The target was a bacterial DUF6966 domain-containing protein.

Target sequence: MILRETTDILREIELLLESCKVGYAVIPKKYREELEKLSSDDSSGNQSVLSEIKRNMFAGMGSLNDVWISEDNGHVVKDEVSVNKELERLRNKLRQILENY

Starting nanobody, numbered sequentially along the chain: QVQLQESGGGLVAAGGSLRLSCAASGNAFGIVSMGWYRQAPGKERELVASINTHGYTNYADSVKGRFTISRDNAKNTVYLAMASLKPEDTAVYYCAAARMGPYDEDGGGYGKYIYWGQGTQVTVSS

Backbone model:
């Protein structure tokens, strides 16, 4: 189900970013919580949130596309290559889901 | 906290080129991307190009292949090389910088901030 897949990926992004003390984590958290509050029957409300995610997380400056996890950016990082590979995987997965809808 | 100083705007004939520069000064800690927006009269401000600290770029479809953004991380300066300019490129161009700071447990003081320059006019005449 697109809503469950979206919610699960947002949670994975949220947790990854929180583990590195990345301030952007509040954005996937916000949208995950918004989707969790909506009934699956509220197709208008769910489409509105999905459209907002697409607009705000994948367009413009300061979006998920700009996030790079590093100590130079003030984050807490053990293995910069590894965490950014995982972020890229999750980002691409979310983008692909949202582009189908 | 961060001040953006733009240069390089002006009047140019269609088909011509301009290069915009934007230098960031002040506390640049947490700046993750820099770029350019533009706004023509009566239109909404739109992203033109951005580049993050790792070199990843984004471009508006309308400028792909004609504009190139680059960054000098040592100088906290971003450049927009504009080629094959068209009258529809006429706008005020704003330098922008996005800050994403460390995680704040309550989410209050750390998040996305967009810093804006004062804007520079680019006018493309036919």
């Amino acid at each position: 189900m697109i809503l469950r897949e979206t919610t699960d990926i947002l949670r994975e992004i949220e947790l990854l970013l929180e583990s590195c003390k990345v301030g952007y984590a509040v954005i996937p958290k916000k949208y995950r919580e918004e989707l969790e509050k909506l009934s699956s029957d509220d197709s208008s409300g769910n489409q509105s949130v999905l459209s907002e995610i697409k607009r705000n997380m994948f367009a413009g400056m300061g979006s998920l596309n700009d996030v790079w996890i590093s100590e130079d950016n003030g984050h807490v990082v053990k293995d910069e290559v590894s965490v950014n590979k995982e972020l890229e995987r999750l980002r691409n997965k979310l983008r692909q889901i949202l582009e189908n809808y | 906290q961060v001040q953006l100083q733009e240069s390089g705007g002006g009047l140019v004939a269609a088909g011509g080129s301009l290069r915009l520069s934007c230098a960031a000064s002040g506390n640049a800690f947490g700046i993750v991307s820099m770029g350019w927006y533009r706004q023509a009269p009566g239109k909404e401000r739109e992203l033109v190009a951005s580049i993050n600290t790792h070199g990843y770029t984004n471009y508006a479809d309308s400028v792909k292949g004609r504009f190139t953004i680059s960054r000098d991380n040592a100088k906290n300066t971003v450049y927009l090389a504009m080629a094959s300019l068209k009258p529809e490129d006429t706008a005020v161009y704003y330098c922008a910088a996005a800050r994403m700071g460390p995680y704040d447990e309550d989410g209050g003081g750390y998040g996305k901030y967009i810093y804006w320059g004062q804007g520079t006019q680019v006018t493309v005449s036919s």

All structures and binding effects here were predicted by computation, and none is an experimental finding.

## Step 1

The edits were p.Phe29Ser/p.Gly101Asn. The binder's Phe29, in CDR1, lay against target Gly74, and Gly101, in CDR3, grazed target Gly23. The variant's predicted grip was looser than before, so the starting nanobody remained the working design. Neither new residue held a steady contact, which may explain the loss.

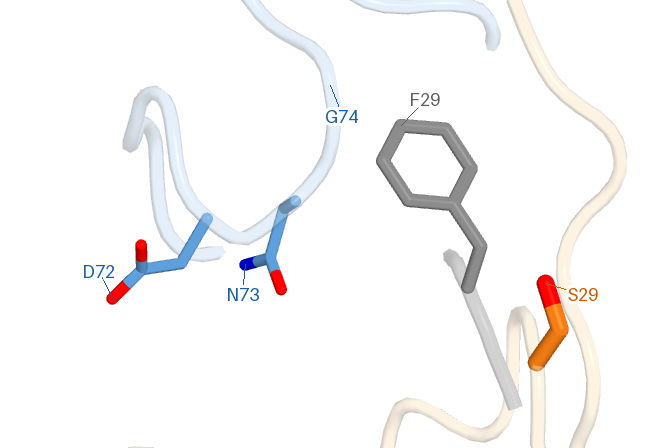
p.Phe29Ser near target Asp72, Asn73 and Gly74, with the old side chain gray, the new one orange and target residues blue. Each close-up shows one of several predicted models, with close polar atoms joined by dashes; the text counts only contacts that most of the models share.

## Step 2

In p.Phe29Ser/p.Ser33Ala/p.His54Arg, Phe29 again lay against target Gly74, Ser33 hydrogen-bonded to target Asp66, and CDR2's His54 leaned on target Trp68. The prediction was that these edits strengthened binding, and this became the working design.

Arg54 kept Trp68, bonded to the target's Asn65 backbone and formed a salt bridge with Glu88, despite the positive Arg91 and Arg95 nearby. Ala33 still touched Asp66, which gained a hydrogen bond from binder Asn52. Arginine's reach and charge plausibly helped, though no edit was tested alone.

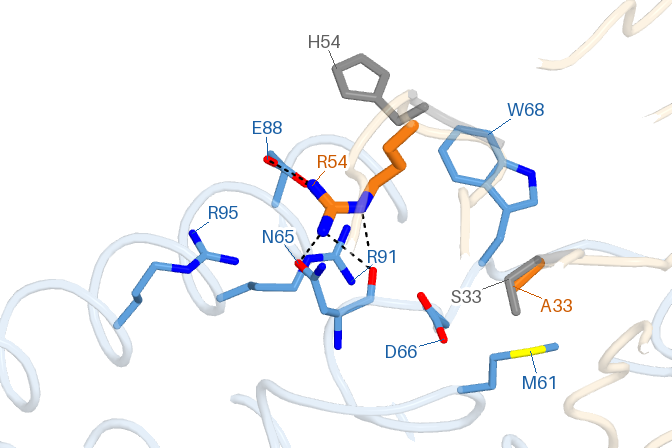
p.His54Arg/p.Ser33Ala near target Asn65, Asp66, Trp68 and Glu88, with the old binder laid onto the new pose.

## Step 3

Before p.Ala98Leu/p.Pro102Leu, CDR3's Ala98 brushed target Met61 and Pro102 rested on target Gly74. The modelled interaction was greatly weakened. Leu98 reached the target's Gly62 and Asp66, and Leu102 its Lys21, Gly74 and His75, but binder residues 32, 54 and 100 each lost a contact. The added bulk may have displaced them.

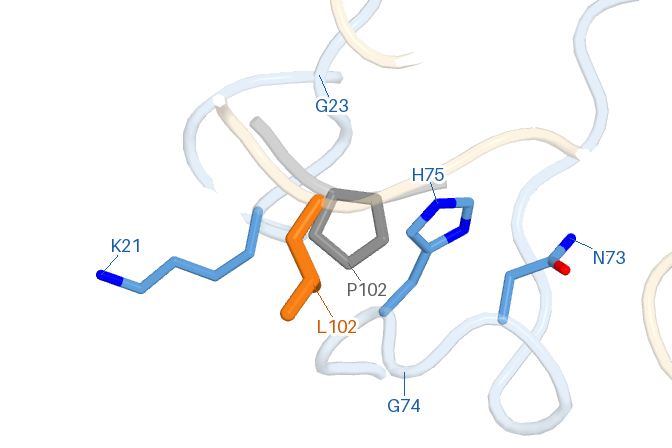
p.Pro102Leu near target Lys21, Gly74 and His75.

## Step 4

Next came p.Tyr56Ser/p.Gly101Asn/p.Lys112Pro. Tyr56 skimmed target Asn65, Gly101's backbone bonded to target Gly23 and His75, and Lys112 touched target Gly62. The variant looked like a much worse binder than the working design in the model. It could not be placed reliably on the target, so any explanation is uncertain; losing a flexible glycine and gaining a rigid proline might have distorted CDR3.

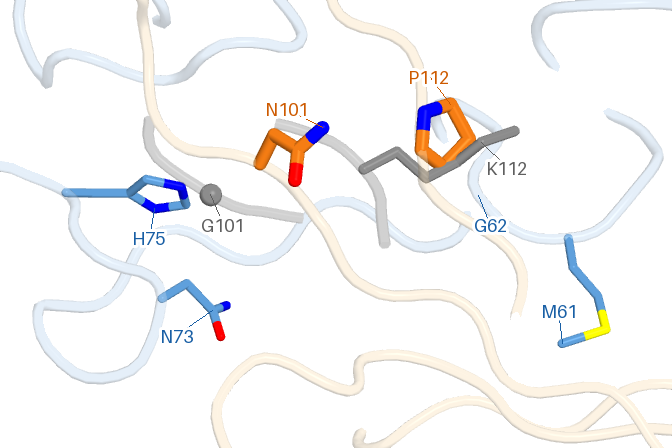
p.Gly101Asn/p.Lys112Pro with target Met61, Gly62, Asn73 and His75.

## Step 5

The edits p.Arg54Tyr/p.Gly101Ala replaced the arginine paired with target Glu88 and the glycine bonded to target Gly23 and His75. The computed grip was looser. Tyr54 kept the target's Asn65 and Trp68 and hydrogen-bonded to its Arg91, but could not form the salt bridge, while Ala101 had no steady contact. Either loss could have mattered.

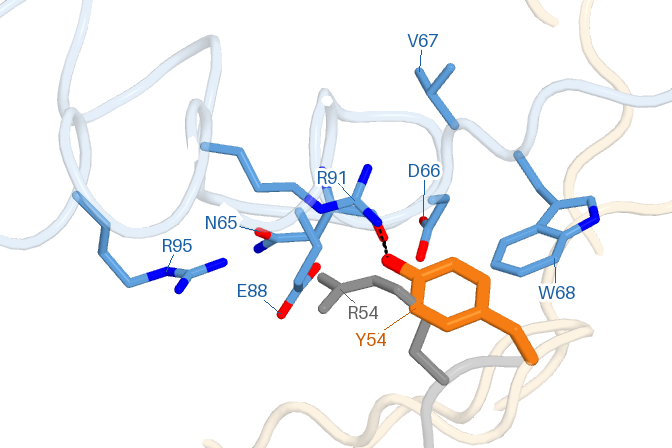
p.Arg54Tyr near target Asn65, Trp68, Glu88 and Arg91.

## Step 6

In p.Met34Gln/p.Tyr56Arg, the old residues only grazed target Met61 and Asn65, respectively. The pair was predicted to weaken binding. Gln34 stayed marginal, whereas Arg56 sat near target Arg95, and binder Arg54 slipped off target Arg91. A second arginine beside this positive patch was probably repelled.

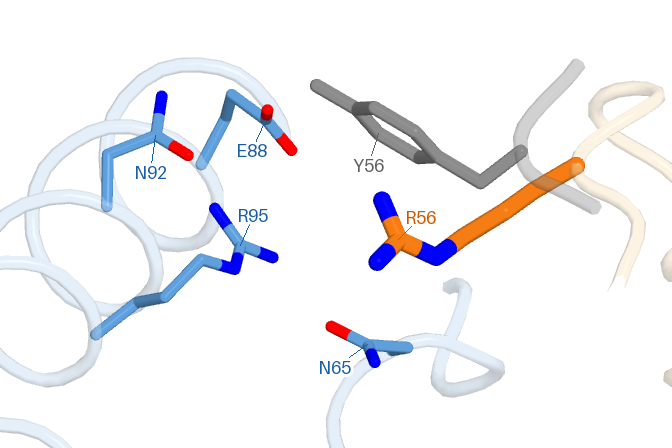
p.Tyr56Arg near target Asn65, Glu88 and Arg95.

## Step 7

Before p.Gly30Gln/p.Arg99Met, Gly30 brushed target Asp72 and Asn73, and Arg99 had no steady partner. The predicted interaction was much weakened. Gln30 only skimmed Asn73 and Met99 found no partner, while binder Val32 and Met100 lost target Asp66. The edited residues' own contacts did not explain so large a drop.

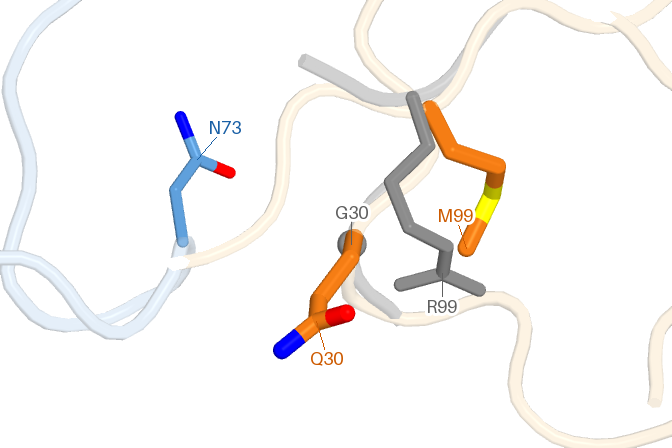
p.Gly30Gln/p.Arg99Met near target Asn73, with the old binder laid onto the new pose.

## Step 8

For p.Val32Asn/p.Tyr56Ser, Val32 lay against target Asp66 and Tyr56 skimmed target Asn65. The modelled variant looked like neither a better nor a worse binder, and the working design stayed. Asn32 hydrogen-bonded to the Asp66 backbone and Ser56 to Asn65. New hydrogen bonds often gain little, because both partners give up bonds to water, and that may have applied here.

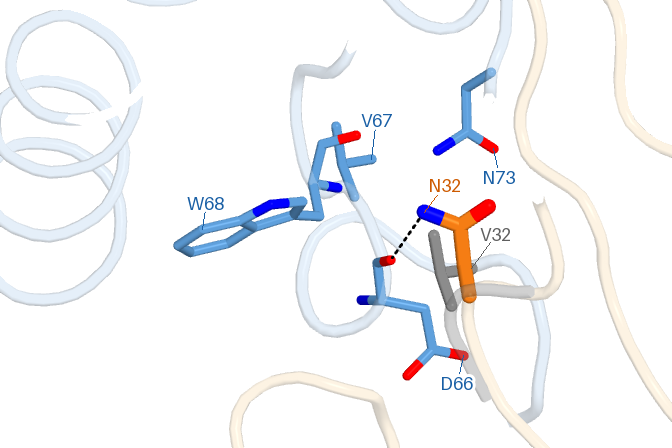
p.Val32Asn near target Asp66, Val67 and Trp68.

## Step 9

In p.Ser29Pro/p.Arg54Phe, Ser29 grazed target Asp72, and Arg54 engaged target Asn65, Trp68, Glu88 and Arg91. The predicted grip was far looser. Pro29 remained peripheral, and Phe54 kept only Trp68. A ring with no polar group could supply neither hydrogen bond nor salt bridge, the likeliest cause.

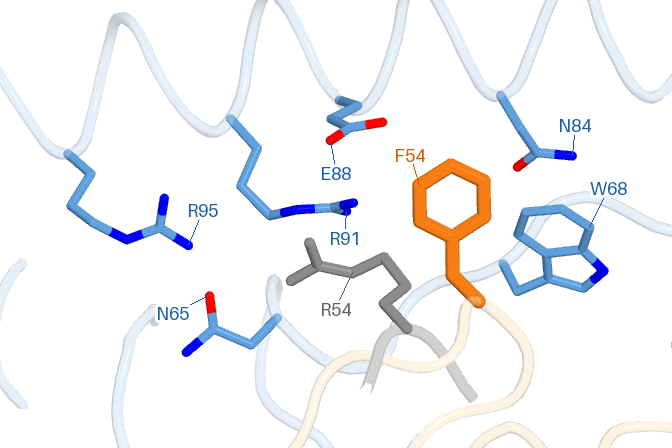
p.Arg54Phe near target Asn65, Trp68, Glu88 and Arg91.

## Step 10

The edits p.Arg99Glu/p.Tyr103Leu/p.Tyr110Phe all fell in CDR3. Arg99 lacked a steady partner, Tyr103 brushed target Lys21, Gly23 and Val26, and Tyr110 covered target Tyr24, Val26 and Ile27, with a backbone bond to Tyr24. The edits were expected to weaken binding. Glu99 stayed unpaired and Leu103 gained contacts around target Lys21, but Phe110 largely lost its hold, which perhaps outweighed that gain.

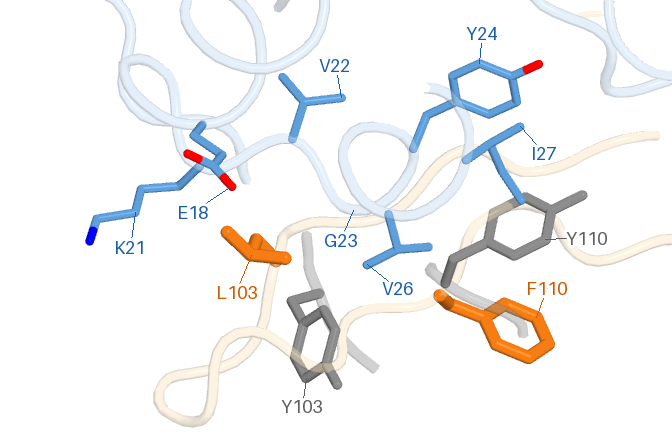
p.Tyr103Leu/p.Tyr110Phe near target Lys21, Gly23, Tyr24, Val26 and Ile27.

## Step 11

Before p.Asn58Asp/p.Met100Leu, CDR2's Asn58 skimmed target Gly60. Met100 nestled among target Tyr24, Gly62, Asp66 and Val67, its backbone bonded to target His75. The modelled interaction was strengthened, and the variant became the working design.

Asp58 brushed target Ala59 and Gly60, and Leu100 kept all of methionine's partners except Tyr24. The contacts did not explain the gain, although the less flexible leucine may have cost less to hold in place.

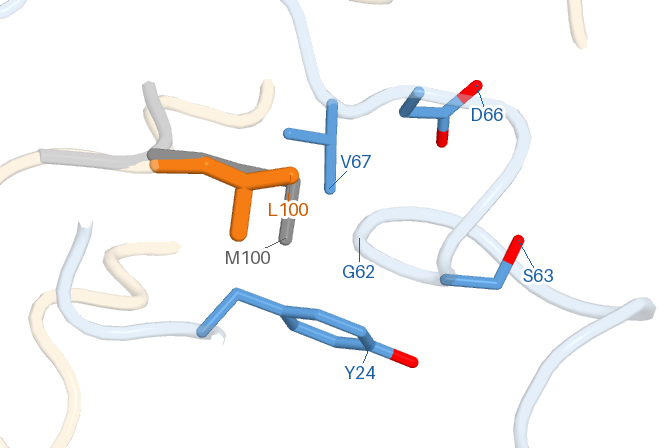
p.Met100Leu near target Tyr24, Gly62, Asp66 and Val67.

## Step 12

With p.Arg54Ser/p.Leu100Ser, the binder gave up the arginine spanning target Asn65, Trp68 and Glu88, and the leucine against target Gly62, Asp66 and Val67. The variant was predicted to be a far worse binder. Ser54 made no steady contact and Ser100 only glancing ones. Serine was probably too short for either site.

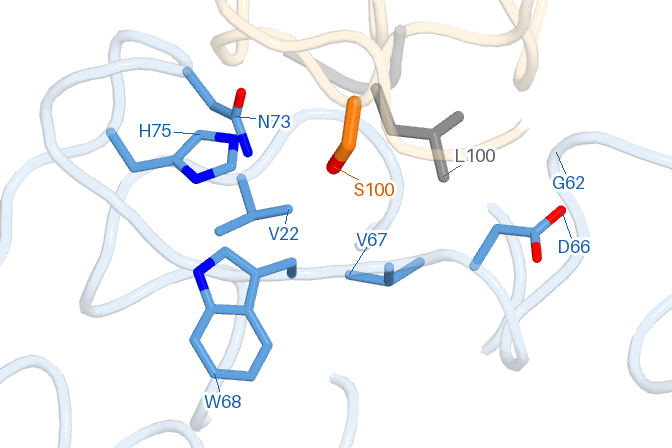
p.Leu100Ser near target Gly62, Asp66, Val67 and His75.

## Step 13

In p.Gly101Pro/p.Tyr110Arg, Gly101 shared a backbone bond with target Gly23, and Tyr110 lay across target Gly23, Tyr24, Val26 and Ile27. The computed grip was looser. Pro101 kept the bond, but Arg110 only grazed Val26 and Ile27, and binder Arg54 lost its salt bridge. A charged side chain seemed ill suited to this greasy patch.

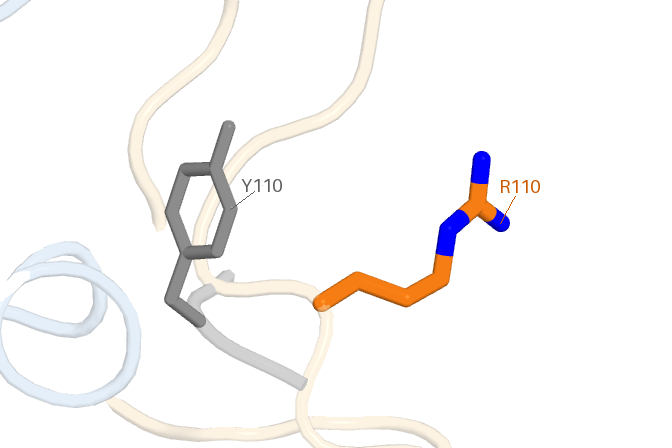
p.Tyr110Arg, with the old binder laid onto the new pose and no target residue near enough to draw.

## Step 14

Next was p.Arg54Gln/p.Ala98Pro/p.Leu100Ala. Arg54 paired with target Glu88, Ala98 skimmed target Met61 and Gly62, and Leu100 pressed against target Gly62, Asp66 and Val67. The edits were predicted to weaken binding greatly. No trustworthy bound arrangement emerged, so it is only a guess that losing the charge and the leucine's bulk together was responsible.

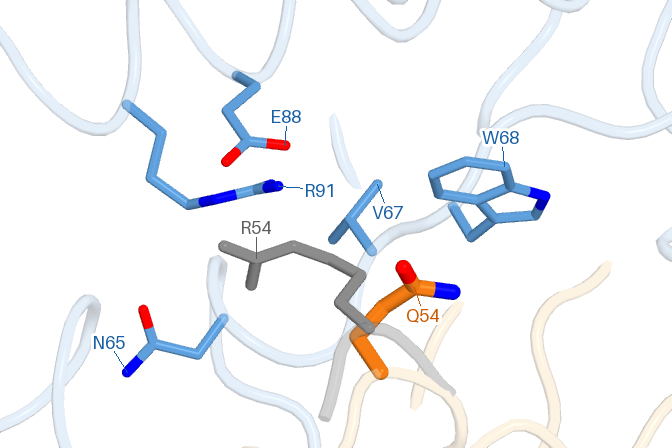
p.Arg54Gln with target Asn65, Trp68, Glu88 and Arg91.

## Step 15

Before p.Thr53Asn/p.Asp58Arg, Thr53 brushed target Trp68, and Asp58 brushed target Ala59 and Gly60. The predicted interaction was greatly weakened. Asn53 settled against Trp68, and Arg58 bonded to the target's Gly60 and Ser63 and formed a salt bridge with its Asp66. Yet binder Val32, Arg54 and Leu100 each lost a contact, suggesting that the new bonds disturbed the existing fit.

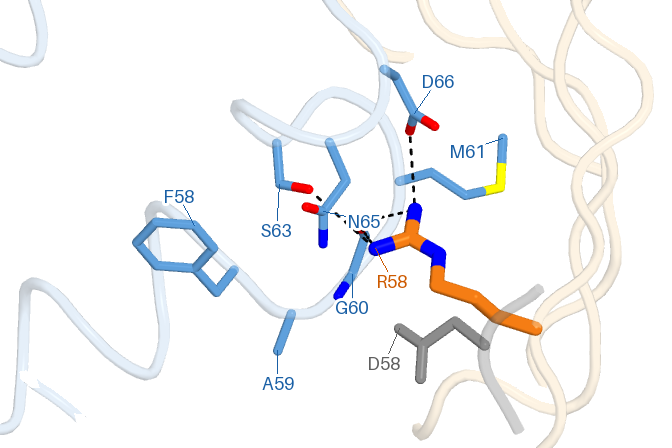
p.Asp58Arg near target Gly60, Ser63 and Asp66.

## Step 16

In p.Val32Leu/p.Gly35Arg, Val32 rested on target Asp66 and Gly35 grazed target Met61. The variant looked like a much worse binder in the model. Leu32 shifted to target Trp68, and Arg35 touched Met61 and paired with Asp66. Binder Ser50 lost Met61, and Asn52 lost both hydrogen bonds to the target, so the large arginine probably crowded them out.

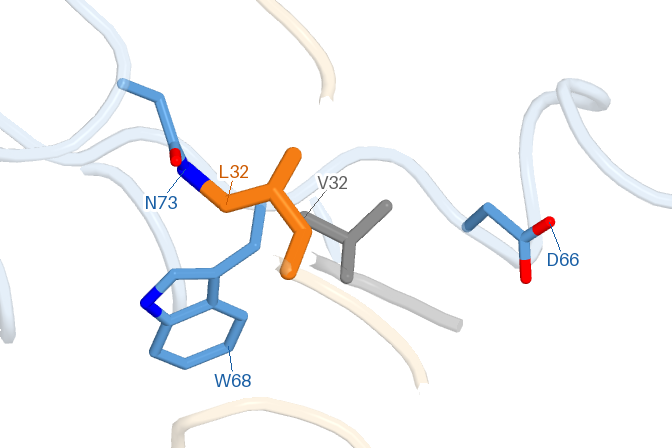
p.Val32Leu near target Asp66, Trp68 and Asn73.

## Step 17

For p.Gly30Ile/p.Ala98Val, Gly30 skimmed target Asp72 and Asn73, and Ala98 skimmed target Met61 and Gly62. The predicted grip was tighter, and this became the working design.

Ile30 lay against Asn73 and bonded to it through its own backbone, and binder Arg99 gained hydrogen bonds to Asn73 too. Val98 fitted against Met61 and Gly62, perhaps filling a gap without reaching target Asp66 as leucine had. The two edits' shares could not be separated.

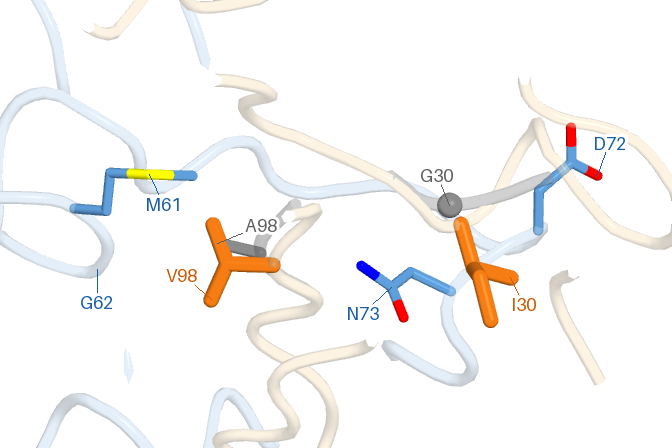
p.Gly30Ile/p.Ala98Val near target Met61, Gly62, Asp72 and Asn73.

## Step 18

Before p.Val98Tyr/p.Leu100Ser/p.Tyr110Glu, Val98 touched target Met61 and Gly62, Leu100 target Gly62, Asp66 and Val67, and Tyr110 the target patch from Gly23 to Ile27. The edits were expected to weaken binding. Tyr98 extended to Asp66, Ser100 kept just a backbone bond to target His75, and Glu110 held only Ile27 and the Tyr24 backbone. Lost hydrophobic contact was a likely cause.

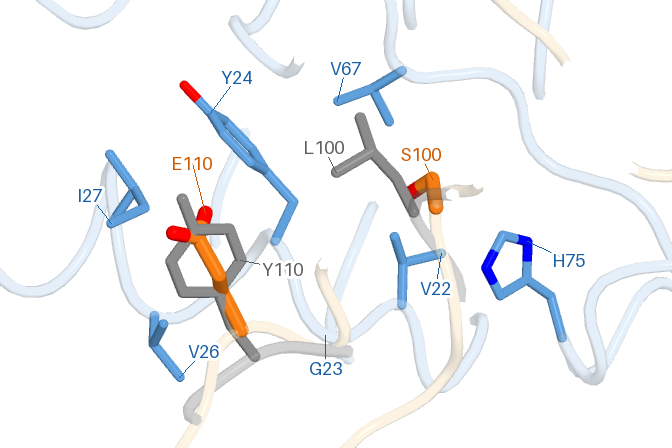
p.Leu100Ser/p.Tyr110Glu near target Tyr24, Ile27, Val67 and His75.

## Step 19

In p.Asn52Gln/p.Tyr110Ile, Asn52 hydrogen-bonded to target Asn65 and Asp66, and Tyr110 covered target Gly23, Tyr24, Val26 and Ile27. The modelled interaction was greatly weakened. Gln52 kept both bonds, but binder Ala33 and Arg54 lost contacts, perhaps nudged by the longer side chain. Ile110 kept Val26 and Ile27 and bonded to the Tyr24 backbone, yet covered less of the patch.

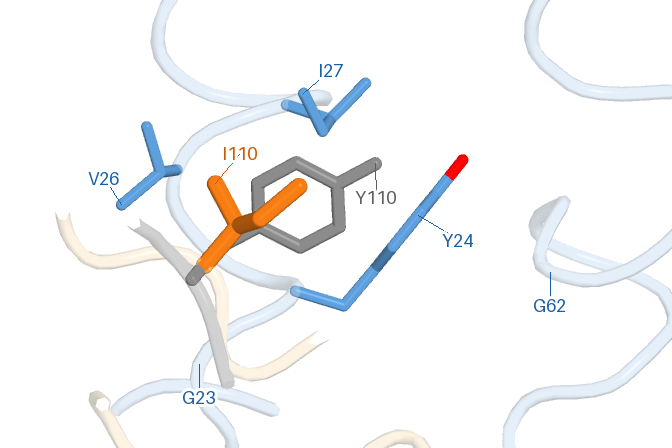
p.Tyr110Ile near target Gly23, Tyr24, Val26 and Ile27.

## What the target wants

The best design came from step 17 and carried p.Phe29Ser/p.Gly30Ile/p.Ser33Ala/p.His54Arg/p.Asn58Asp/p.Ala98Val/p.Met100Leu. It was predicted to bind far better than the start, with a confidently modelled interface.

Final sequence: QVQLQESGGGLVAAGGSLRLSCAASGNASIIVAMGWYRQAPGKERELVASINTRGYTDYADSVKGRFTISRDNAKNTVYLAMASLKPEDTAVYYCAAVRLGPYDEDGGGYGKYIYWGQGTQVTVSS

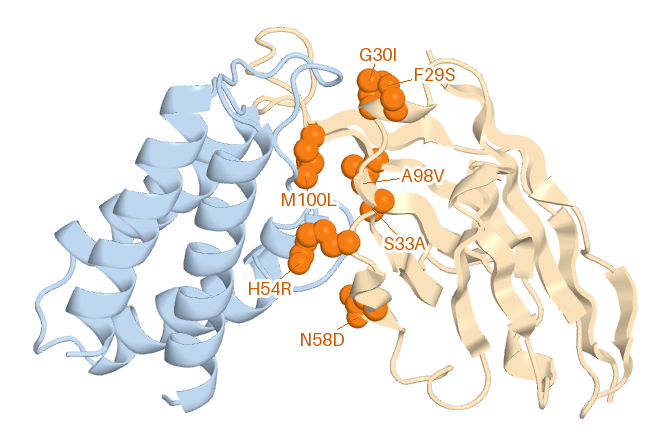
The final complex, with the target pale blue, the binder pale orange and side chains that differ from the start as orange spheres.

The predictions favored enclosing target Met61 with binder Tyr37, Leu47, Ser50, Ala96 and a modestly sized Val98. Around target Asp66 they favored compact side chains at binder positions 32, 33 and 52, with hydrophobic Leu100 alongside. Position 54 did best with arginine, long enough to lie on target Trp68 and charged to pair with target Glu88. Binder Ile30 and Arg99 held target Asn73, Gly101 offered its backbone to target Gly23 and His75, and Tyr110 covered target Tyr24, Val26 and Ile27.

Every variant replacing Arg54, Gly101 or Tyr110, or shrinking Leu100, was predicted to bind worse, though always alongside other edits. The predictions also disfavored bulky residues at binder position 98, extra positive charge near target Arg95, and arginines reaching for target Asp66 at the expense of established contacts.